Mutating a nanobody against a Salinispora transposase

The surface covered by the binder was a helix and its flanking loops on a transposase from Salinispora, possibly a single domain of that protein. A tryptophan and a proline lay just before the helix, the helix displayed a tyrosine and acidic side chains, and the following loop offered polar groups for hydrogen bonding. All structures and binding effects described here were computed, not measured.

Target sequence: MATHARPRLGLSTVQLCNRMILSARRIITEHWPRVDRCPICGSGWPCPPTETAYDYLATVGQGNWVPPQRAGSRR

Starting nanobody (VHH) sequence: DVQLVESGGGVVQPGGSLRLSCVASGYSLSTYSMGWYRQAPGKEREKVAHIFRLGGTTYADSAKGRFTISRDESKNTVYLQMNSLRPEDTAAYYCRATDSTTRESYWGQGTLVTVSS

The two are predicted to dock like this:
């Protein structure tokens, strides 16, 4: 998307924050360990993308968020 | 070099509480995310709790609601408050620090926690 001189045509601060929250949550979910390793990075958890995502969520008061499938995936 | 010194382990009855401490030296905690791990005899080492550089926290299901990780940057210390302890919490507990920049990890020597009547 091209940069505009008219900031009112871009996303509001709230809309940007919500997109960043959703992006961070998606990263955390996709990188959530099966046992002790990130299934995407192959490295030990927490992987660098997970660390960055949790740092962001902390800035908006959501640093304790975890993916819901942890609670609902039991046999 | 970063050094991690753990303390606070001991023997406690079921339902009791302990607070583990992990004092970091060498560099400020602001450059590290920190975690507590444990290993019971005959079992694999498992994550217990993790505190991210900006204060977010996560817990293993077995610890959720009973354990609290926190840190005091003025003392370069990370804590694990363990409440409502159960015999299955018996393990060696290890502190781990990961440098956010280099991705190097440092481990403490461990502190023993025994929960028995």
């Amino acid at each position: 998307m091209a940069t505009h001189a008219r900031p009112r045509l871009g996303l509001s601060t709230v809309q940007l924050c919500n997109r960043m929250i959703l992006s961070a949550r998606r990263i955390i979910t996709e990188h959530w360990p099966r046992v002790d390793r990130c299934p995407i990075c192959g490295s030990g958890w927490p992987c660098p993308p997970t660390e960055t995502a949790y740092d962001y969520l902390a800035t908006v008061g959501q640093g304790n968020w975890v993916p819901p499938q942890r609670a609902g995936s039991r046999r | 070099d970063v050094q991690l010194v753990e303390s606070g382990g001991g023997v406690v009855q079921p339902g009791g509480s302990l607070r583990l401490s992990c004092v970091a030296s060498g560099y400020s905690l602001s450059t590290y995310s920190m975690g507590w791990y444990r290993q019971a005899p005959g079992k694999e080492r498992e994550k217990v709790a993790h505190i991210f550089r900006l204060g977010g926290t996560t817990y293993a299901d077995s610890a959720k609601g009973r354990f609290t990780i926190s840190r005091d940057e003025s003392k370069n210390t990370v804590y694990l408050q363990m409440n409502s302890l159960r015999p299955e919490d018996t393990a060696a507990y290890y502190c781990r620090a990961t440098d956010s920049t280099t991705r190097e990890s440092y481990w403490g020597q461990g502190t023993l926690v025994t929960v028995s009547s």

Residues are numbered sequentially along each chain, not by an antibody scheme. Each trial mutated the binder and was compared with the baseline, the best design up to that point.

Trial 1. Benchmarked against the starting design, the Ser33Lys/His50Asn variant ranked far lower for predicted binding. Ser33 in CDR1 had hydrogen-bonded to target Glu51, and His50 in CDR2 had rested against target Trp45 and Pro46. The variant could not be placed reliably on the target. Lysine may have been too long for the site, or asparagine a poor substitute for a ring, but the two effects could not be separated.

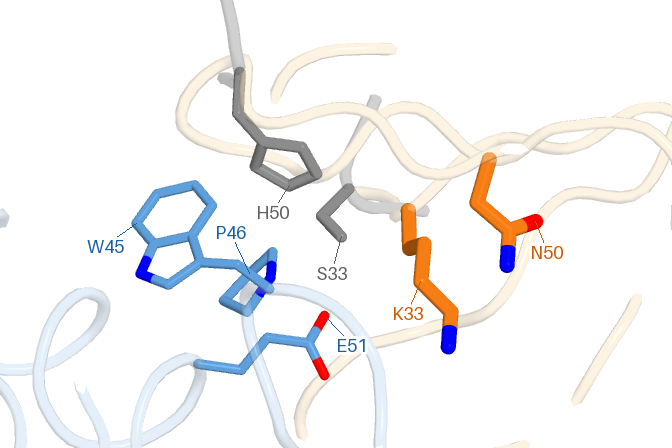
Ser33Lys/His50Asn is shown beside target Trp45, Pro46 and Glu51, with old side chains in gray, new ones in orange and target residues in blue. Throughout, dashed lines are the polar contacts of just the one model drawn; only those that persist from model to model count as bonds in the text.

Trial 2. With Arg103Phe, the binder's predicted hold on the target was about the same, and the mutation was not kept. Arg103 in CDR3 had leaned on target Pro48, and phenylalanine touched both Pro48 and Glu51. Elsewhere, binder Tyr37 gained a hydrogen bond to the backbone of target Trp45, while binder Thr57 lost its backbone bond to target Gly63. A positive charge at position 103 appeared dispensable.

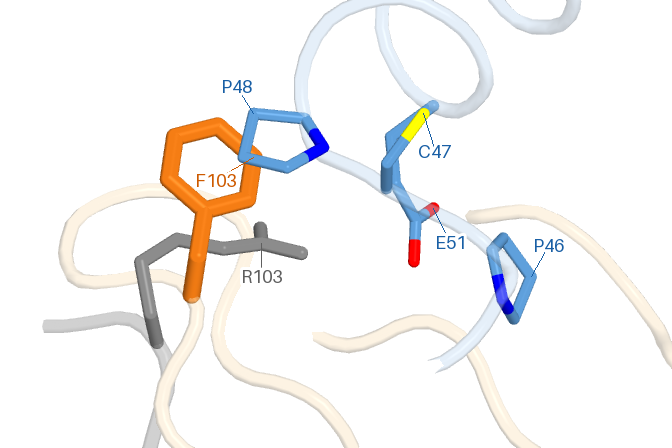
Arg103Phe is shown with target Pro46, Cys47, Pro48 and Glu51.

Trial 3. All told, the Leu54Phe/Arg96Lys variant was predicted to bind much more weakly. Leu54 in CDR2 had lain against target Asp55 and made a backbone hydrogen bond to it, and Arg96 in CDR3 had hydrogen-bonded to the backbone of target Trp45. No dependable complex emerged. Lysine retains arginine's charge but has less reach, and phenylalanine is bulkier than leucine, so either could have been responsible.

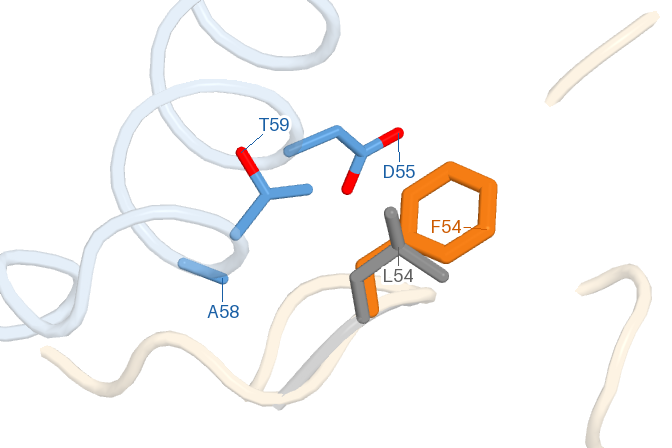
Leu54Phe is overlaid on the earlier design's pose, near target Asp55, Ala58 and Thr59.

Trial 4. Against the baseline, the Ser33Trp variant ranked far lower for computed binding. A large indole replaced the hydroxyl that had bonded to target Glu51, and the binder's position became uncertain. Together with trial 1, this suggested that position 33 had little room for a large side chain.

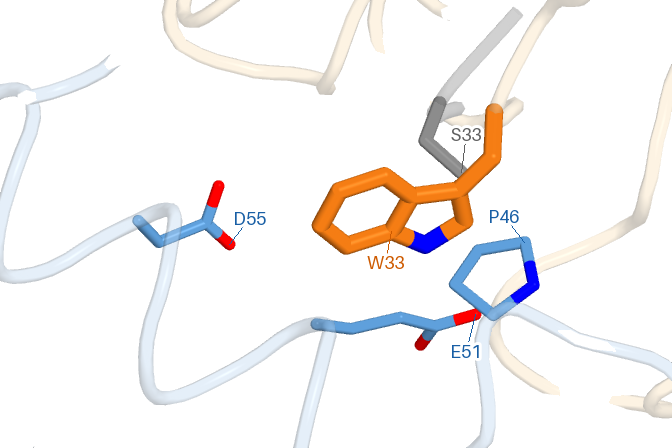
Ser33Trp is shown with target Pro46, Glu51 and Asp55.

Trial 5. With Thr57Gln, the modelled hold on the target loosened. Thr57 in CDR2 had bonded backbone to backbone with target Gly63, and through both backbone and side chain with target Asn64. Glutamine retained only the backbone bond to Asn64. Binder Leu54 also lost its bond to target Asp55, although binder Tyr37 gained one to the backbone of target Trp45. The short, branched threonine probably suited the close approach of the two loops better.

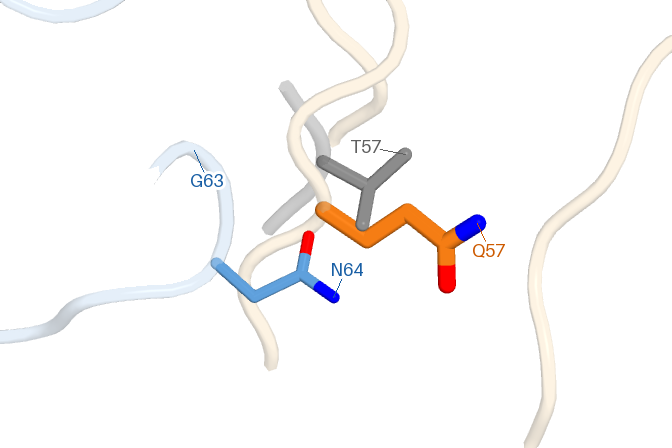
Thr57Gln is shown beside target Gly63 and Asn64.

Trial 6. Overall, the Ser33Ala/Leu54Ile variant was expected to bind far more weakly. Alanine removed the hydroxyl that had engaged target Glu51, and isoleucine moved a branch point nearer the backbone that had bonded to target Asp55. Conservative as both mutations looked, the pair gave no trustworthy binding geometry, and neither could be blamed alone.

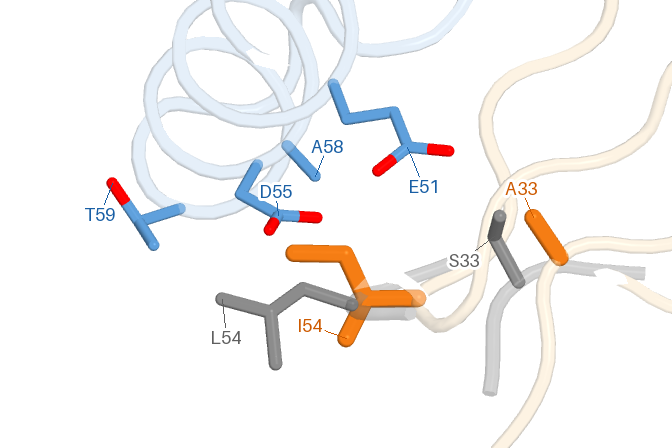
Ser33Ala/Leu54Ile is shown with target Glu51, Asp55, Ala58 and Thr59.

Trial 7. Compared with the baseline, the Leu54Gly variant ranked far lower for predicted binding. The side chain that had pressed against target Asp55 was gone, and the complex was no longer well defined. Besides giving up that packing, glycine may have made CDR2 too flexible.

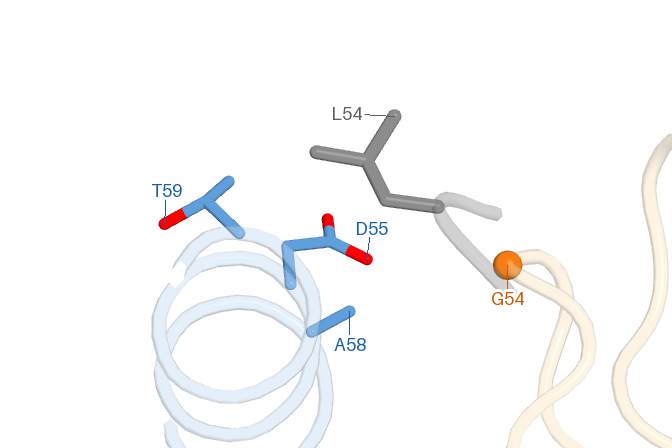
Leu54Gly is shown with target Asp55, Ala58 and Thr59.

Trial 8. With Gly56Leu/Thr98Arg, the binder's computed grip loosened. Gly56 in CDR2 had only grazed target Ala58, Gly63 and Asn64, and Thr98 in CDR3 had scarcely reached target Glu51. Both replacements added bulk and might have crowded the interface, but without a reliable model of the variant the cause remained open.

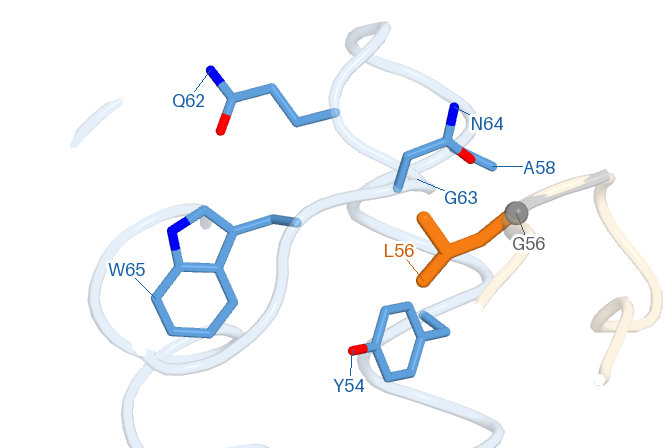
Gly56Leu is overlaid on the earlier design's pose, among target Tyr54, Ala58, Gly63 and Asn64.

Trial 9. Taken together, Arg53Tyr/Arg96Trp was predicted to weaken binding greatly. Arg53 in CDR2 had formed a salt bridge with target Asp55, and binder Arg96 had bonded to the backbone of target Trp45. The aromatic variant found no convincing placement. Losing either arginine's polar interaction could plausibly explain this, as could the bulk of the rings.

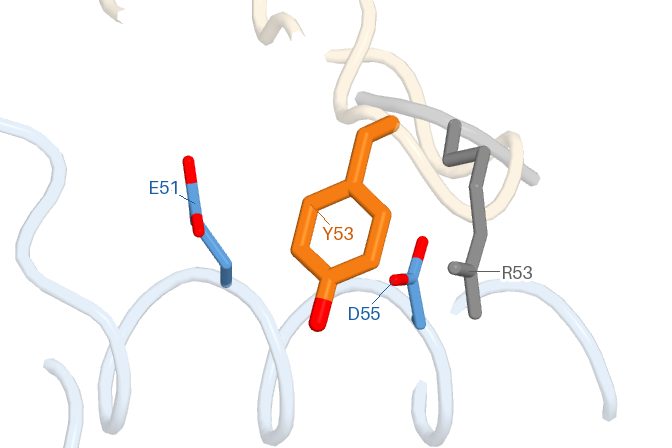
Arg53Tyr is shown beside target Glu51 and Asp55.

Trial 10. Benchmarked against the baseline, still the starting design, the Thr31Gly/Arg103Val variant ranked higher for predicted binding, and both mutations were carried forward. Position 31 in CDR1 made no persistent target contact before or after. Valine sat against target Pro48 as arginine had, and binder Leu54 lost its backbone bond to target Asp55. These contacts did not explain the gain, and neither mutation could be credited separately.

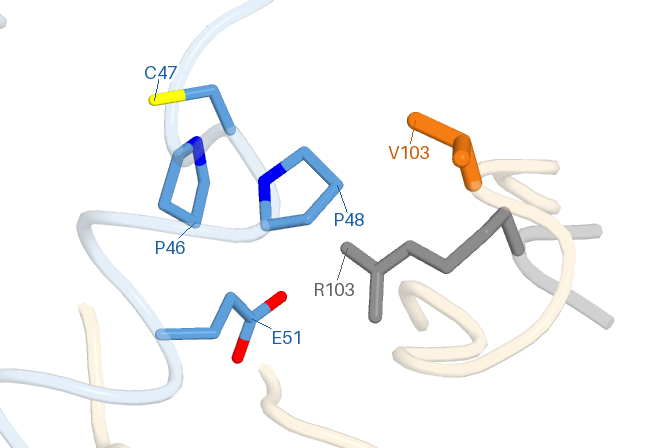
Arg103Val is shown with target Pro46, Cys47, Pro48 and Glu51.

Trial 11. With Thr98Leu, the predicted hold on the target tightened, and the mutation joined the baseline. Threonine had only brushed target Pro46 and Glu51, whereas leucine packed against both. Its longer nonpolar side chain probably filled a gap beside the proline ring and the glutamate's methylene groups. The charged arginine of trial 8 may have suited that space less well, although it was never tried alone.

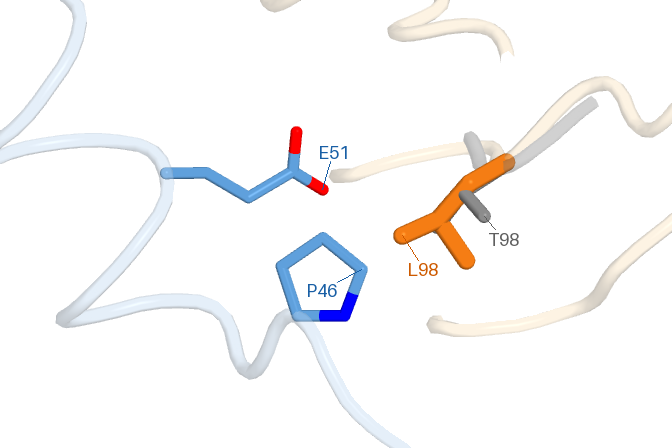
Thr98Leu is shown beside target Pro46 and Glu51.

Trial 12. All told, the Arg96Phe variant was computed to bind far more weakly. A phenyl ring cannot donate the hydrogen bond that arginine had made to the backbone of target Trp45, and no credible bound arrangement was obtained. Unlike trials 3 and 9, this trial isolated position 96 as sensitive in its own right.

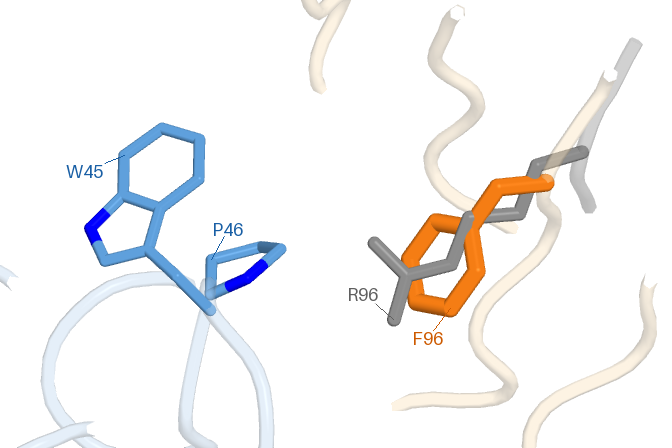
Arg96Phe is shown with target Trp45 and Pro46.

Trial 13. Set against the baseline, the Arg96Val variant ranked lower for modelled binding. The bond to target Trp45 disappeared, and valine made no lasting contact in its place. Binder Ser100 came to rest on target Glu51, but binder Leu98 lost touch with that residue, binder Val103 left target Pro48, and binder Thr57 lost its backbone bond to target Gly63. Arginine's long polar reach thus seemed to help seat the surrounding interface.

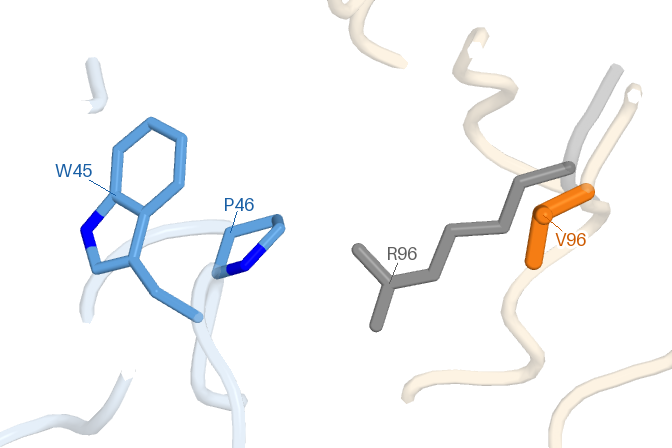
Arg96Val is shown with target Trp45 and Pro46.

Trial 14. With Thr58Val, the binder's computed hold tightened, and the variant became the baseline. In the preceding baseline, Thr58 in CDR2 had packed only against target Tyr54, whereas valine also met target Trp45 and Val66. Exchanging a hydroxyl for a methyl group preserved the shape of the side chain and probably matched this hydrophobic patch better.

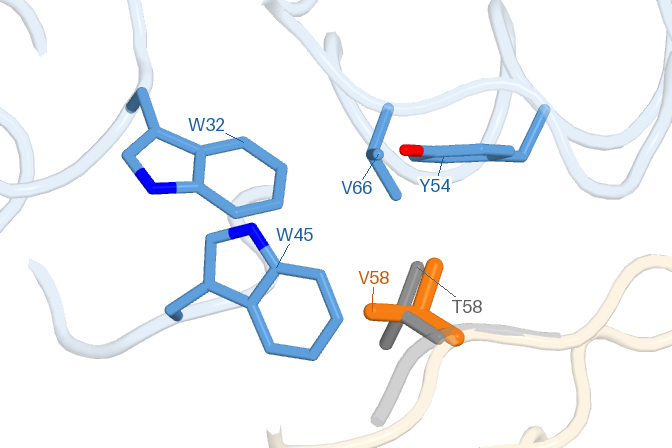
Thr58Val is shown among target Trp32, Trp45, Tyr54 and Val66.

Trial 15. Overall, the Phe52Tyr variant was predicted to bind much more weakly. Phe52 in CDR2 had nestled among target Trp45, Pro46, Thr50, Glu51 and Tyr54, and with tyrosine the binder could not be positioned with confidence. The site likely offered neither room nor a hydrogen-bonding partner for the added hydroxyl.

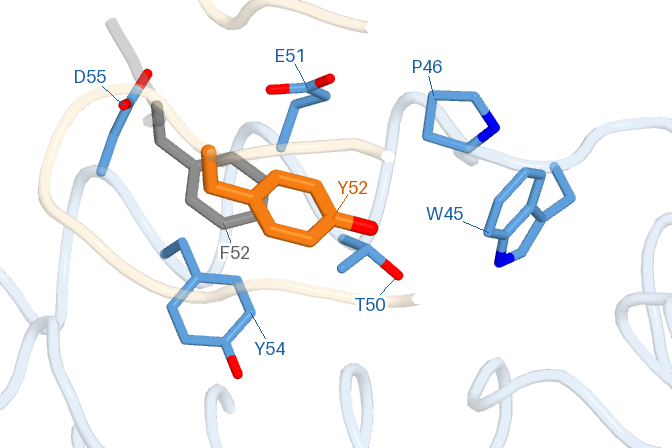
Phe52Tyr is shown among target Trp45, Pro46, Thr50, Glu51, Tyr54 and Asp55.

Trial 16. Tried again on the current baseline, Leu54Gly ranked far lower for predicted binding. In this baseline, leucine both packed against target Asp55 and made the backbone bond to it, whereas glycine merely skimmed target Ala58. Binder Arg53 also stopped packing against target Asp55, and binder Thr57 lost its backbone bond to target Gly63. In keeping with trial 7, leucine appeared to support the neighboring CDR2 contacts as well as its own.

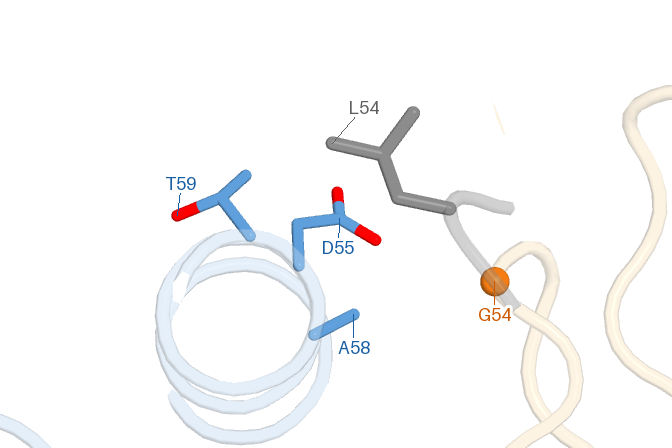
Leu54Gly is shown beside target Asp55, Ala58 and Thr59.

The best design overall came from trial 14 and carried Thr31Gly/Thr58Val/Thr98Leu/Arg103Val. It ranked far above the starting design for predicted binding, and its interface was modelled with confidence.

Final sequence: DVQLVESGGGVVQPGGSLRLSCVASGYSLSGYSMGWYRQAPGKEREKVAHIFRLGGTVYADSAKGRFTISRDESKNTVYLQMNSLRPEDTAAYYCRALDSTTVESYWGQGTLVTVSS

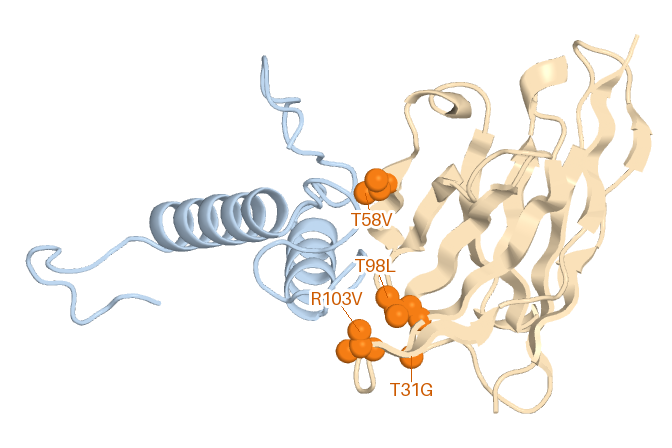
The whole final complex is shown with the target in pale blue, the binder in pale orange and the side chains that differ from the start as orange spheres.

Against this target, the predictions favored a binder with a nonpolar core of contacts: Phe52 lodged between the Trp45–Pro46 loop and the helix of the target, Val58 against target Trp45, Tyr54 and Val66, and Leu98 against target Pro46. Binder Val103 covered target Pro48, although its apparent benefit was inseparable from that of binder Gly31.

Around that core, the predictions favored keeping binder Arg96 for the backbone of target Trp45, binder Thr57 for target Gly63 and Asn64, a small polar Ser33 for target Glu51, and binder Leu54 against target Asp55. Binder Arg53 supplied a salt bridge to the same aspartate but was never mutated alone, and neither was binder His50, which lay against target Trp45 along with the untested framework Lys47. The predictions disfavored bulk at binder position 33, a ring hydroxyl at 52, glycine at 54, the longer glutamine at 57 and nonpolar replacements at 96. Their clearest preference was for aliphatic side chains at lightly engaged positions, with the established polar residues left in place.